Interviewer: The target is the DUF982 domain-containing protein from the Rhizobium/Agrobacterium group. Its sequence: MKNVICFPAHRQRIEIKRCAGNLDRLNGEAASRYWREEMRLLAARLSAIGMCEAEVSKQALLFTGAVMEEMQRAYAERAITAE
The binder is a nanobody, and this is the first template: EVQLLESGGGLVQPGGSLRLSCAASGRTFSIDSMGWFRQAPGKGREFVATIQWSKGTAYYGDSVKGRFTISRDNSKNTAYLQMNSLRAEDTAVYYCAAATYPSIRYKSAEVYDYWGQGTQVTVSS

The predicted pose of the binder on its target:
Amino acid sequence: MKNVICFPAHRQRIEIKRCAGNLDRLNGEAASRYWREEMRLLAARLSAIGMCEAEVSKQALLFTGAVMEEMQRAYAERAITAE
Amino acid sequence: EVQLLESGGGLVQPGGSLRLSCAASGRTFSIDSMGWFRQAPGKGREFVATIQWSKGTAYYGDSVKGRFTISRDNSKNTAYLQMNSLRAEDTAVYYCAAATYPSIRYKSAEVYDYWGQGTQVTVSS
């Protein structure tokens, strides 16, 4: 196992849910600014523990996908399908 | 900043095919998804397709499912829309769009931060 996937599982889940909730309440430029800041903070954290730039990018994509999945799950609980 | 450059439009007969391309430049690492909307004269902008950059998951508008295929090439920061079995009602200006954050509202134009110049697709006998 590589150190590049370094977040504890429970903290990762908390952050995913927090970001999903925040994005659900935002749209347009506000959502774009929020997400840009979140990704900048994530990159800073990962870089601070020695992760290289390429791996930071991969982790950002994985986190983004997880946030999208959480948003879809929460939306489905409200009985609306995005298709 | 992200710039989107579209290509591939034109005139085609019903039943024909076209492939649209959308190349992103600039701060492309921030792209979460890319896709297409279309606008026929006198109508609002209609969602066509989008592809998620992280997993490659594709989503389609109901009117194009089964006929259009969206794909991506991350190494070229380019999305492609293969349009098959074209019909007269597919005639429109097609706009490439990119979003920089994840959203379940990917069918809404408001989610997308960057837009291409538009390319005309005309399906006529």
Residues are counted straight along each chain. Every structure and every change in binding discussed here is computed by a model; none of it has been measured. The first step is the substitution E110L. Were the binder to carry it, how would it fare against the target relative to the template?

Designer: Likely on par, so the template stays as it is. Glu110 sits in CDR3 and only grazes the target's Gly28. Leu110 is just as marginal, brushing Asn27 and Gly28, while the binder's Arg105 picks up a hydrogen bond to the backbone of the target's Asp24. My inference is that a side chain with so little contact has little to lose when its charge goes.

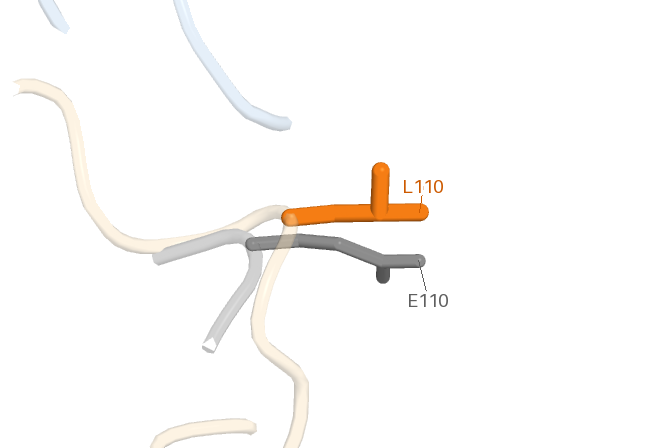
E110L in close-up, with the old side chain in gray and the new one in orange; no target residue is close enough to be drawn. Throughout, dashed lines are the polar contacts of just the one model drawn; only those that persist from model to model count as bonds in the text.

Interviewer: Next is I104Y, also in CDR3. Gain, loss or neutral for binding?

Designer: A predicted loss, and the template is unchanged. Ile104 packs against Met71, Gln72 and Tyr75 of the target. With tyrosine there, the model settles on no reliable placement, so there are no new contacts to read. Perhaps the larger, more polar side chain suits this mostly greasy patch less well than compact isoleucine.

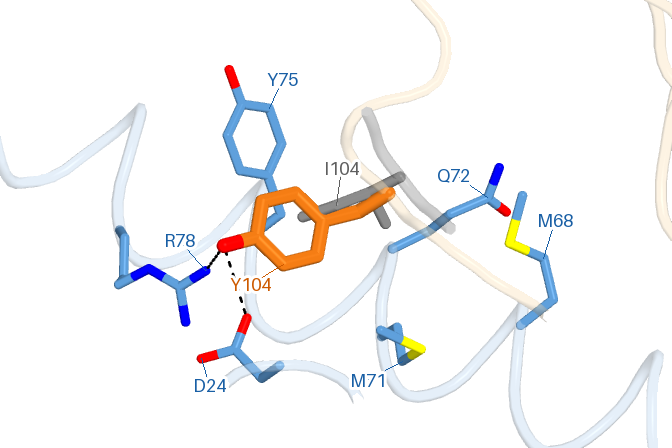
I104Y in close-up, with the target's Asp24, Met68, Met71, Gln72, Tyr75 and Arg78.

Interviewer: Then Y59L, in CDR2. Is it likely to hurt the interaction with the target?

Designer: Yes, it likely hurts it, and the template stands. Tyr59 makes a hydrogen bond to the target's Gln72. Leu59 holds no steady contact, and the neighboring Gln52 of the binder also loses its packing on Met68. A plausible reason is that leucine's side chain cannot hydrogen-bond at all.

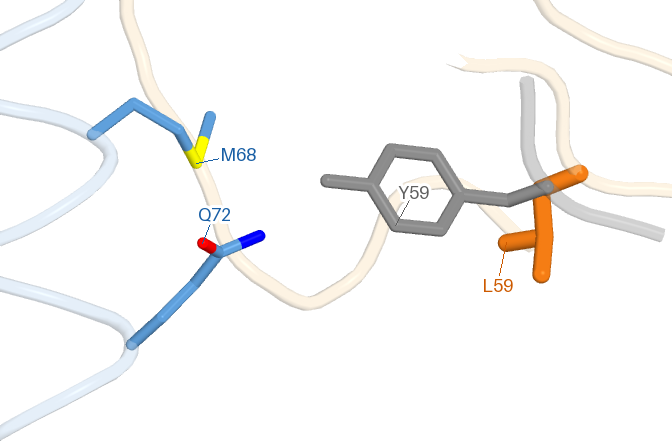
Y59L in close-up, with the target's Met68 and Gln72.

Interviewer: What would you expect T100N to do to the strength of binding?

Designer: Probably nothing, so it is not carried forward. Thr100, in CDR3, hydrogen-bonds to the target's Ser32. Asn100 gives that up for slight touches on Ser32, Trp35 and Arg36. Both side chains are small, polar and uncharged, which may be why the exchange is tolerated.

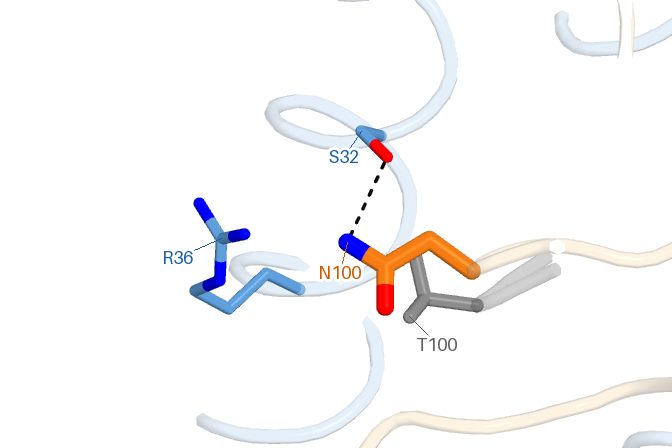
T100N in close-up, with the target's Ser32 and Arg36.

Interviewer: Were the binder to carry P102S, how would it compare with the template?

Designer: Likely much worse, and the template stays. Pro102 is a CDR3 residue lying against the target's Leu23, Trp35, Thr64 and Met68. For Ser102 the model offers no pose it trusts. Serine is smaller and more polar, so I infer that it covers this largely nonpolar surface poorly.

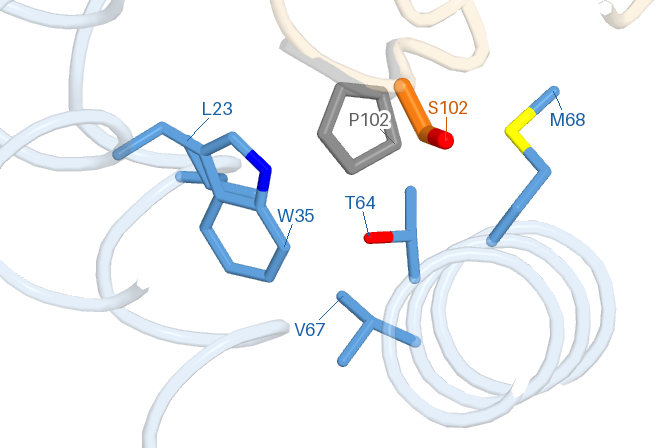
P102S in close-up, the variant laid onto the earlier design's pose, with the target's Leu23, Trp35, Thr64, Val67 and Met68.

Interviewer: How would you label K55R, in CDR2: gain, loss or neutral?

Designer: A predicted gain, and K55R joins the template. Lys55 forms a salt bridge with the target's Glu69 and packs on it. Arg55 keeps the salt bridge and packs on Gly65 instead. The positive charge facing Glu69 is preserved, and the larger arginine side chain may simply reach more of the surface.

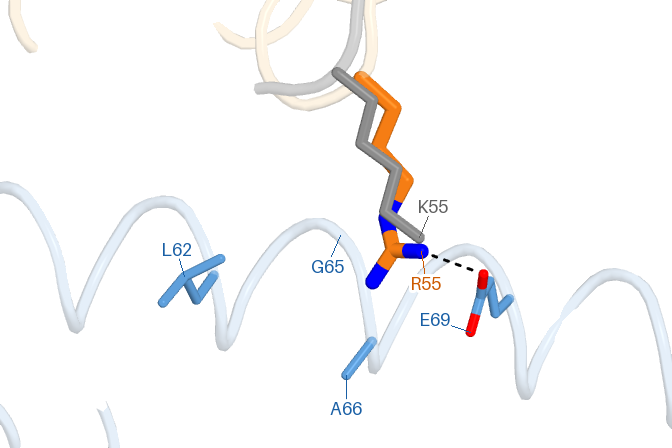
K55R in close-up, with the target's Leu62, Gly65, Ala66 and Glu69.

Interviewer: The next step joins two substitutions, D32Y + D113P, in CDR1 and CDR3. Is the pair likely to hurt the interaction?

Designer: No, it should actually help, and both enter the template. Asp32 merely brushes the target's Thr64, whereas Tyr32 packs on it. Asp113 skims Ser32, whereas Pro113 packs on Gly28. Elsewhere on the binder, Tyr101 adds packing on Gly28 and Pro102 on Met71.

There are costs too. Ser54 loses its packing on Leu61, Arg55 its packing on Gly65, and Tyr59 its hydrogen bond to Gln72, while the binder's Arg27 comes near the target's like-charged Arg36. Swapping two small acids for side chains that pack may explain the net benefit, but nothing here separates one substitution from the other.

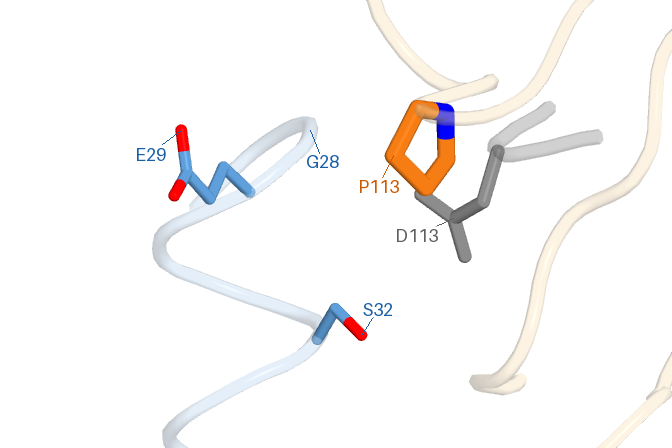
D113P in close-up, with the target's Gly28, Glu29 and Ser32.

Interviewer: Back to position 102, with P102R. What might it do to binding strength?

Designer: Probably weaken it severely, so the template is kept. Pro102 now touches Leu23, Trp35, Thr64, Met68 and Met71 of the target. Arg102 gets no dependable pose. A long, charged side chain is likely a poor match for a patch made mostly of nonpolar residues.

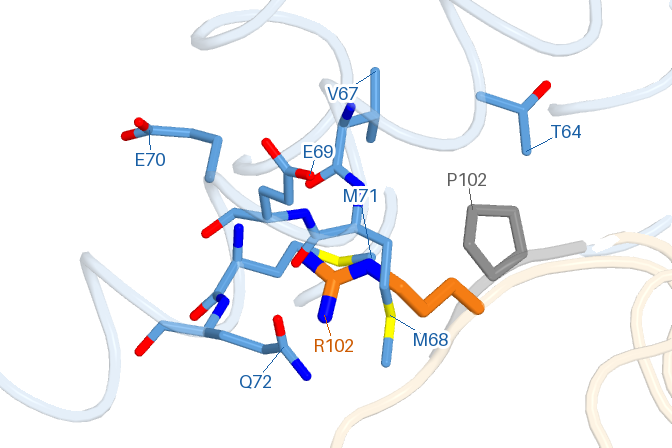
P102R in close-up, the variant laid onto the earlier design's pose, with the target's Thr64, Val67, Met68, Glu69, Glu70, Met71 and Gln72.

Interviewer: Another pair: Y32P + Y101G. How would the binder fare relative to the template?

Designer: Likely far worse, and the template does not move. Tyr32 packs on the target's Thr64. Tyr101, in CDR3, packs on Leu23, Asn27, Gly28, Ala31, Ser32 and Trp35, and its side chain hydrogen-bonds to the backbone of Gly28. With both replaced, the model cannot place either residue confidently. Losing two aromatic side chains at once is a likely cause, though the share of each is unknown.

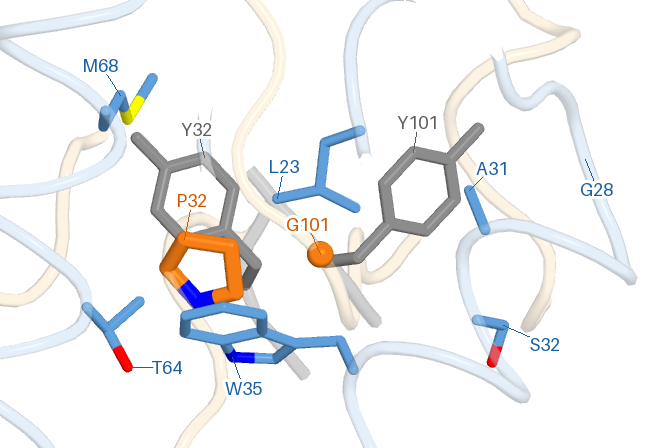
Y32P and Y101G in close-up, with the target's Leu23, Gly28, Ala31, Ser32, Trp35, Thr64 and Met68.

Interviewer: A milder change at the same place, Y101F. Gain, loss or neutral?

Designer: A predicted gain, and Phe101 goes into the template. It still packs on the target's Leu23, Ala31, Ser32 and Trp35, but gives up Asn27, Gly28 and the hydrogen bond to Gly28's backbone. In exchange, Val111 of the binder forms a backbone-to-backbone hydrogen bond with Gly28, and Tyr114 hydrogen-bonds to Ser32. I infer that the aromatic ring matters more here than the hydroxyl.

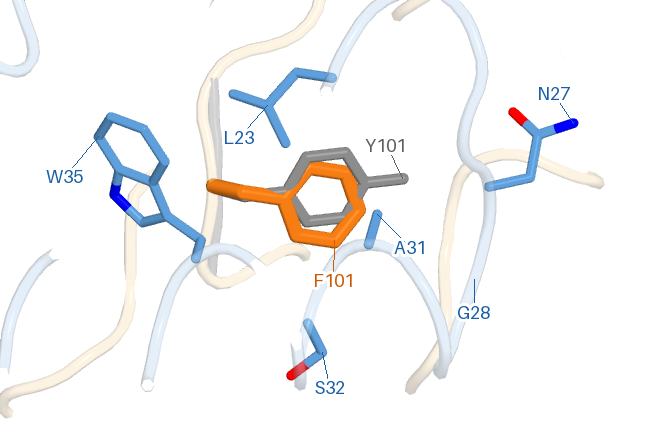
Y101F in close-up, with the target's Leu23, Asn27, Gly28, Ala31, Ser32 and Trp35.

Interviewer: The same trade in CDR1, then: Y32F. Is it likely to hurt the interaction?

Designer: No, the interaction probably stays the same, and the template keeps Tyr32. Phe32 packs on Thr64 as tyrosine does and adds Met68, while the binder's Pro102 gains packing on Val67. The extra contacts bring no predicted benefit. Either aromatic ring seems to serve, with the hydroxyl dispensable.

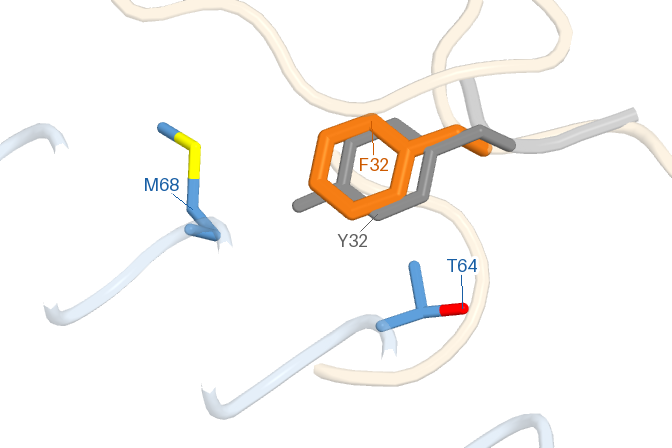
Y32F in close-up, with the target's Thr64 and Met68.

Interviewer: What would you expect from S54D + E110F, one in CDR2 and one in CDR3?

Designer: Probably a large drop in binding strength, so neither is adopted. The contacts don't explain it. Ser54 grazes the target's Leu61, and Asp54 grazes Gly65 instead. Position 110 keeps its backbone-to-backbone hydrogen bond with Gly28. Tyr32 even gains packing on Met68, and Arg55 a salt bridge with Glu69. With the two made together, the harm can't be assigned to either.

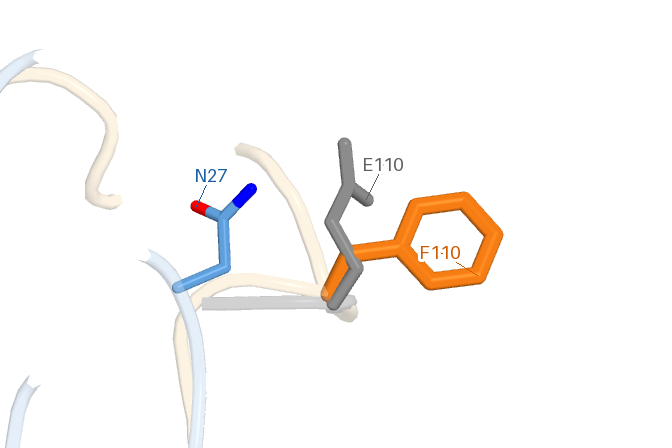
E110F in close-up, with the target's Asn27.

Interviewer: Position 104 again, now I104R. How would it compare with the template?

Designer: Likely far worse, and the template stays. In this template Ile104 packs on the target's Met68, Met71, Gln72 and Tyr75. Arg104 keeps Met71 and Tyr75 and gains packing and a salt bridge with Asp24, but it loses Met68 and Gln72 and sits near Arg78, which has the same charge. The binder's Arg105 also drops its hydrogen bond to the backbone of Leu23. One new salt bridge apparently doesn't repay putting a charge among these residues.

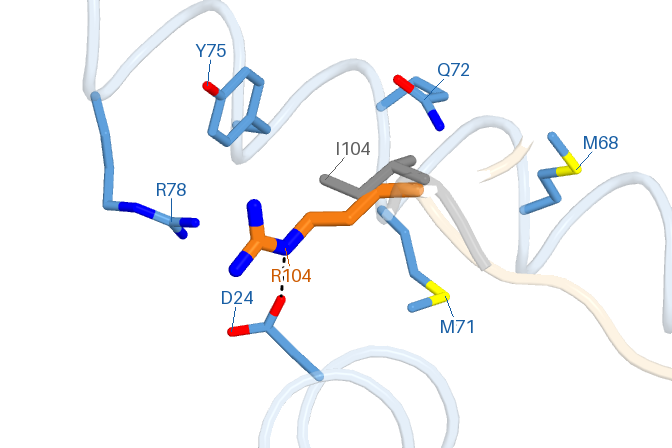
I104R in close-up, with the target's Asp24, Met68, Met71, Gln72, Tyr75 and Arg78.

Interviewer: And P102T: gain, loss or neutral?

Designer: A predicted loss, and a large one; proline stays in the template. Pro102 lies against Leu23, Trp35, Thr64, Met68 and Met71 of the target, and Thr102 has no placement the model stands behind. Threonine is close to proline in size but carries a polar hydroxyl, so polarity may be part of the problem.

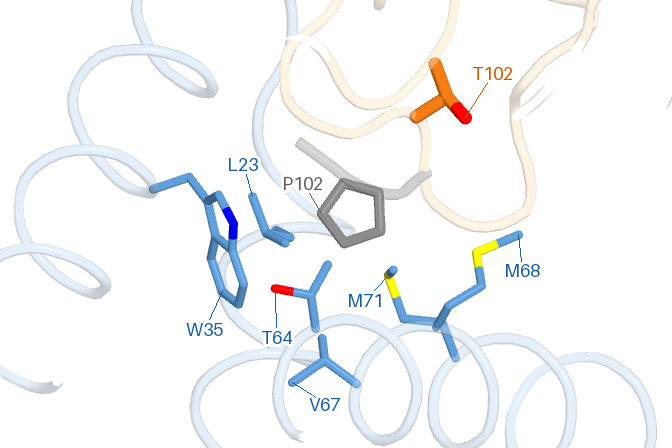
P102T in close-up, the variant laid onto the earlier design's pose, with the target's Leu23, Trp35, Thr64, Val67, Met68 and Met71.

Interviewer: Would T100R + P113A, both in CDR3, be likely to hurt the interaction?

Designer: Yes, badly, by the prediction, so the template is unchanged. Thr100 hydrogen-bonds to the target's Ser32, and Pro113 packs on Gly28. Neither replacement can be positioned with any certainty. Arginine would bring positive charge close to the target's Arg36, which is one possible reason, but the loss of proline could matter as well.

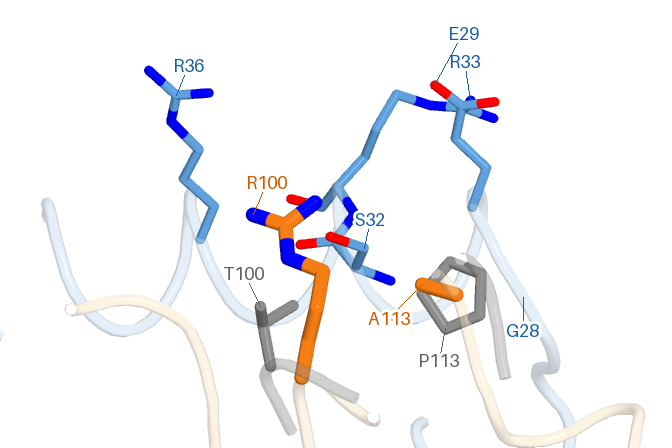
T100R and P113A in close-up, the variant laid onto the earlier design's pose, with the target's Gly28, Glu29, Ser32, Arg33 and Arg36.

Interviewer: What might Y112D do to the strength of binding?

Designer: Probably weaken it greatly, and Tyr112 remains in the template. This is a puzzle, because this CDR3 tyrosine only grazes the target's Gly28, and Asp112 has no trustworthy pose to compare. The contacts alone don't account for so large an effect.

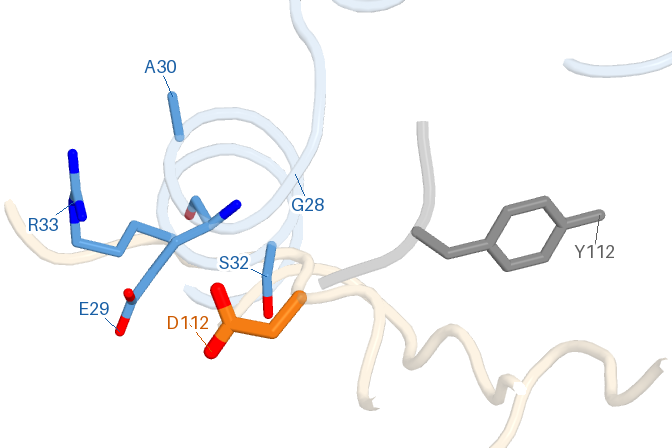
Y112D in close-up, the variant laid onto the earlier design's pose, with the target's Gly28, Glu29, Ala30, Ser32 and Arg33.

Interviewer: Next door is V111S. How would that binder fare against the template?

Designer: Likely far worse, so valine is kept. Val111 shares a backbone-to-backbone hydrogen bond with the target's Gly28; Ser111 only skims Asn27. Phe101 gains packing on Gly28, but Arg105 loses hydrogen bonds to Leu23's backbone and to Asn27, and Tyr114 loses its bond to Ser32. Since serine also has a backbone, I suspect the smaller, more polar side chain unsettles the loop.

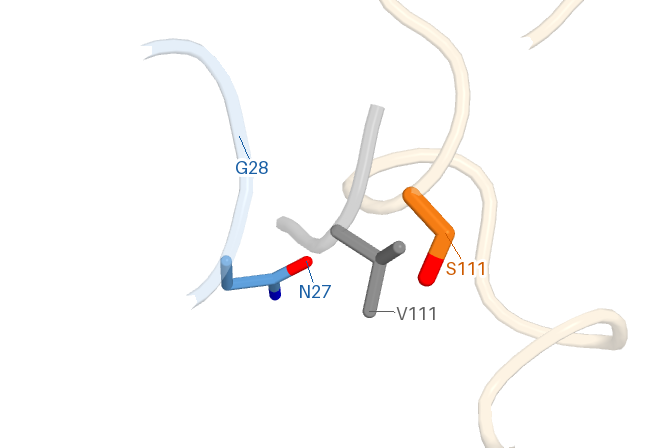
V111S in close-up, with the target's Asn27 and Gly28.

Interviewer: Then F101N + V111T. Gain, loss or neutral?

Designer: A large predicted loss, and the template stays put. Asn101 still packs on the target's Leu23, Ala31 and Trp35, but not on Ser32. Thr111 trades the backbone bond with Gly28 for faint touches on Asn27 and Gly28. Pro102 loses Met71, Arg105 loses its bond to Asn27, and Tyr114 its bond to Ser32; Tyr32's new packing on Met68 doesn't make up for this. Both replacements are more polar than the originals, a likely handicap, but their effects can't be separated.

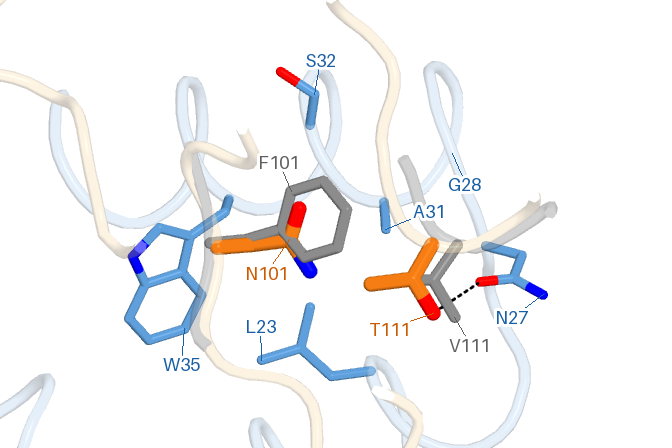
F101N and V111T in close-up, with the target's Leu23, Asn27, Gly28, Ala31, Ser32 and Trp35.

Interviewer: Where does that leave the template?

Designer: It is the starting nanobody plus K55R, D32Y, D113P and Y101F, predicted to bind far better than the start. Its sequence: EVQLLESGGGLVQPGGSLRLSCAASGRTFSIYSMGWFRQAPGKGREFVATIQWSRGTAYYGDSVKGRFTISRDNSKNTAYLQMNSLRAEDTAVYYCAAATFPSIRYKSAEVYPYWGQGTQVTVSS

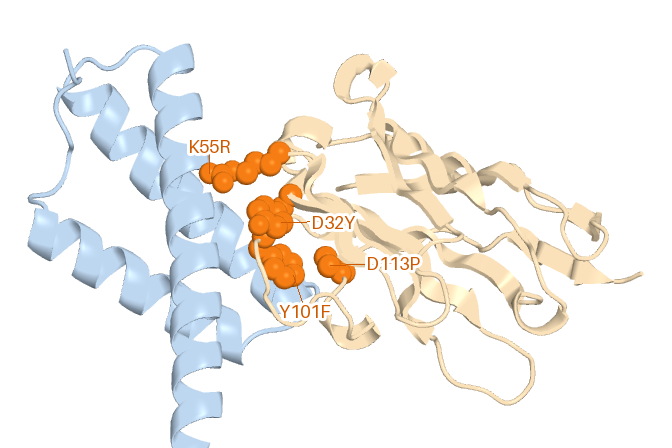
The whole final complex, with the target in pale blue, the binder in pale orange, and the side chains that differ from the start as orange spheres.

Interviewer: So what does this target want from a binder?

Designer: The predictions favor a CDR3 with a nonpolar core. Position 102 wants proline against Leu23, Trp35, Thr64, Met68 and Met71; serine, threonine and arginine all fare far worse. Position 104 wants isoleucine rather than tyrosine or arginine. Position 101 wants an aromatic ring beside Leu23, Ala31 and Trp35, with phenylalanine favored over tyrosine.

Around Gly28 and Ser32, keep Val111 and Tyr112, since serine at 111 and aspartate at 112 are each predicted to be very costly. Pro113 looks useful, but it is only ever tested alongside another substitution. Position 100 accepts a small polar residue; arginine there is suspect, not proven harmful. Position 110 tolerates leucine in the starting design, while phenylalanine is tested only together with S54D.

In CDR1, tyrosine or phenylalanine at 32 does equally well against Thr64. In CDR2, arginine beats lysine at 55, near Glu69. Tyr59 is preferred to leucine in the starting design, though its bond to Gln72 is absent from the stronger final one.

Above all, avoid placing polar or charged side chains against the Leu23, Trp35, Met68 and Met71 surface. Charge is better used at the edges, as where the binder's Arg105 pairs with Asp24 and its Glu1 with Arg36.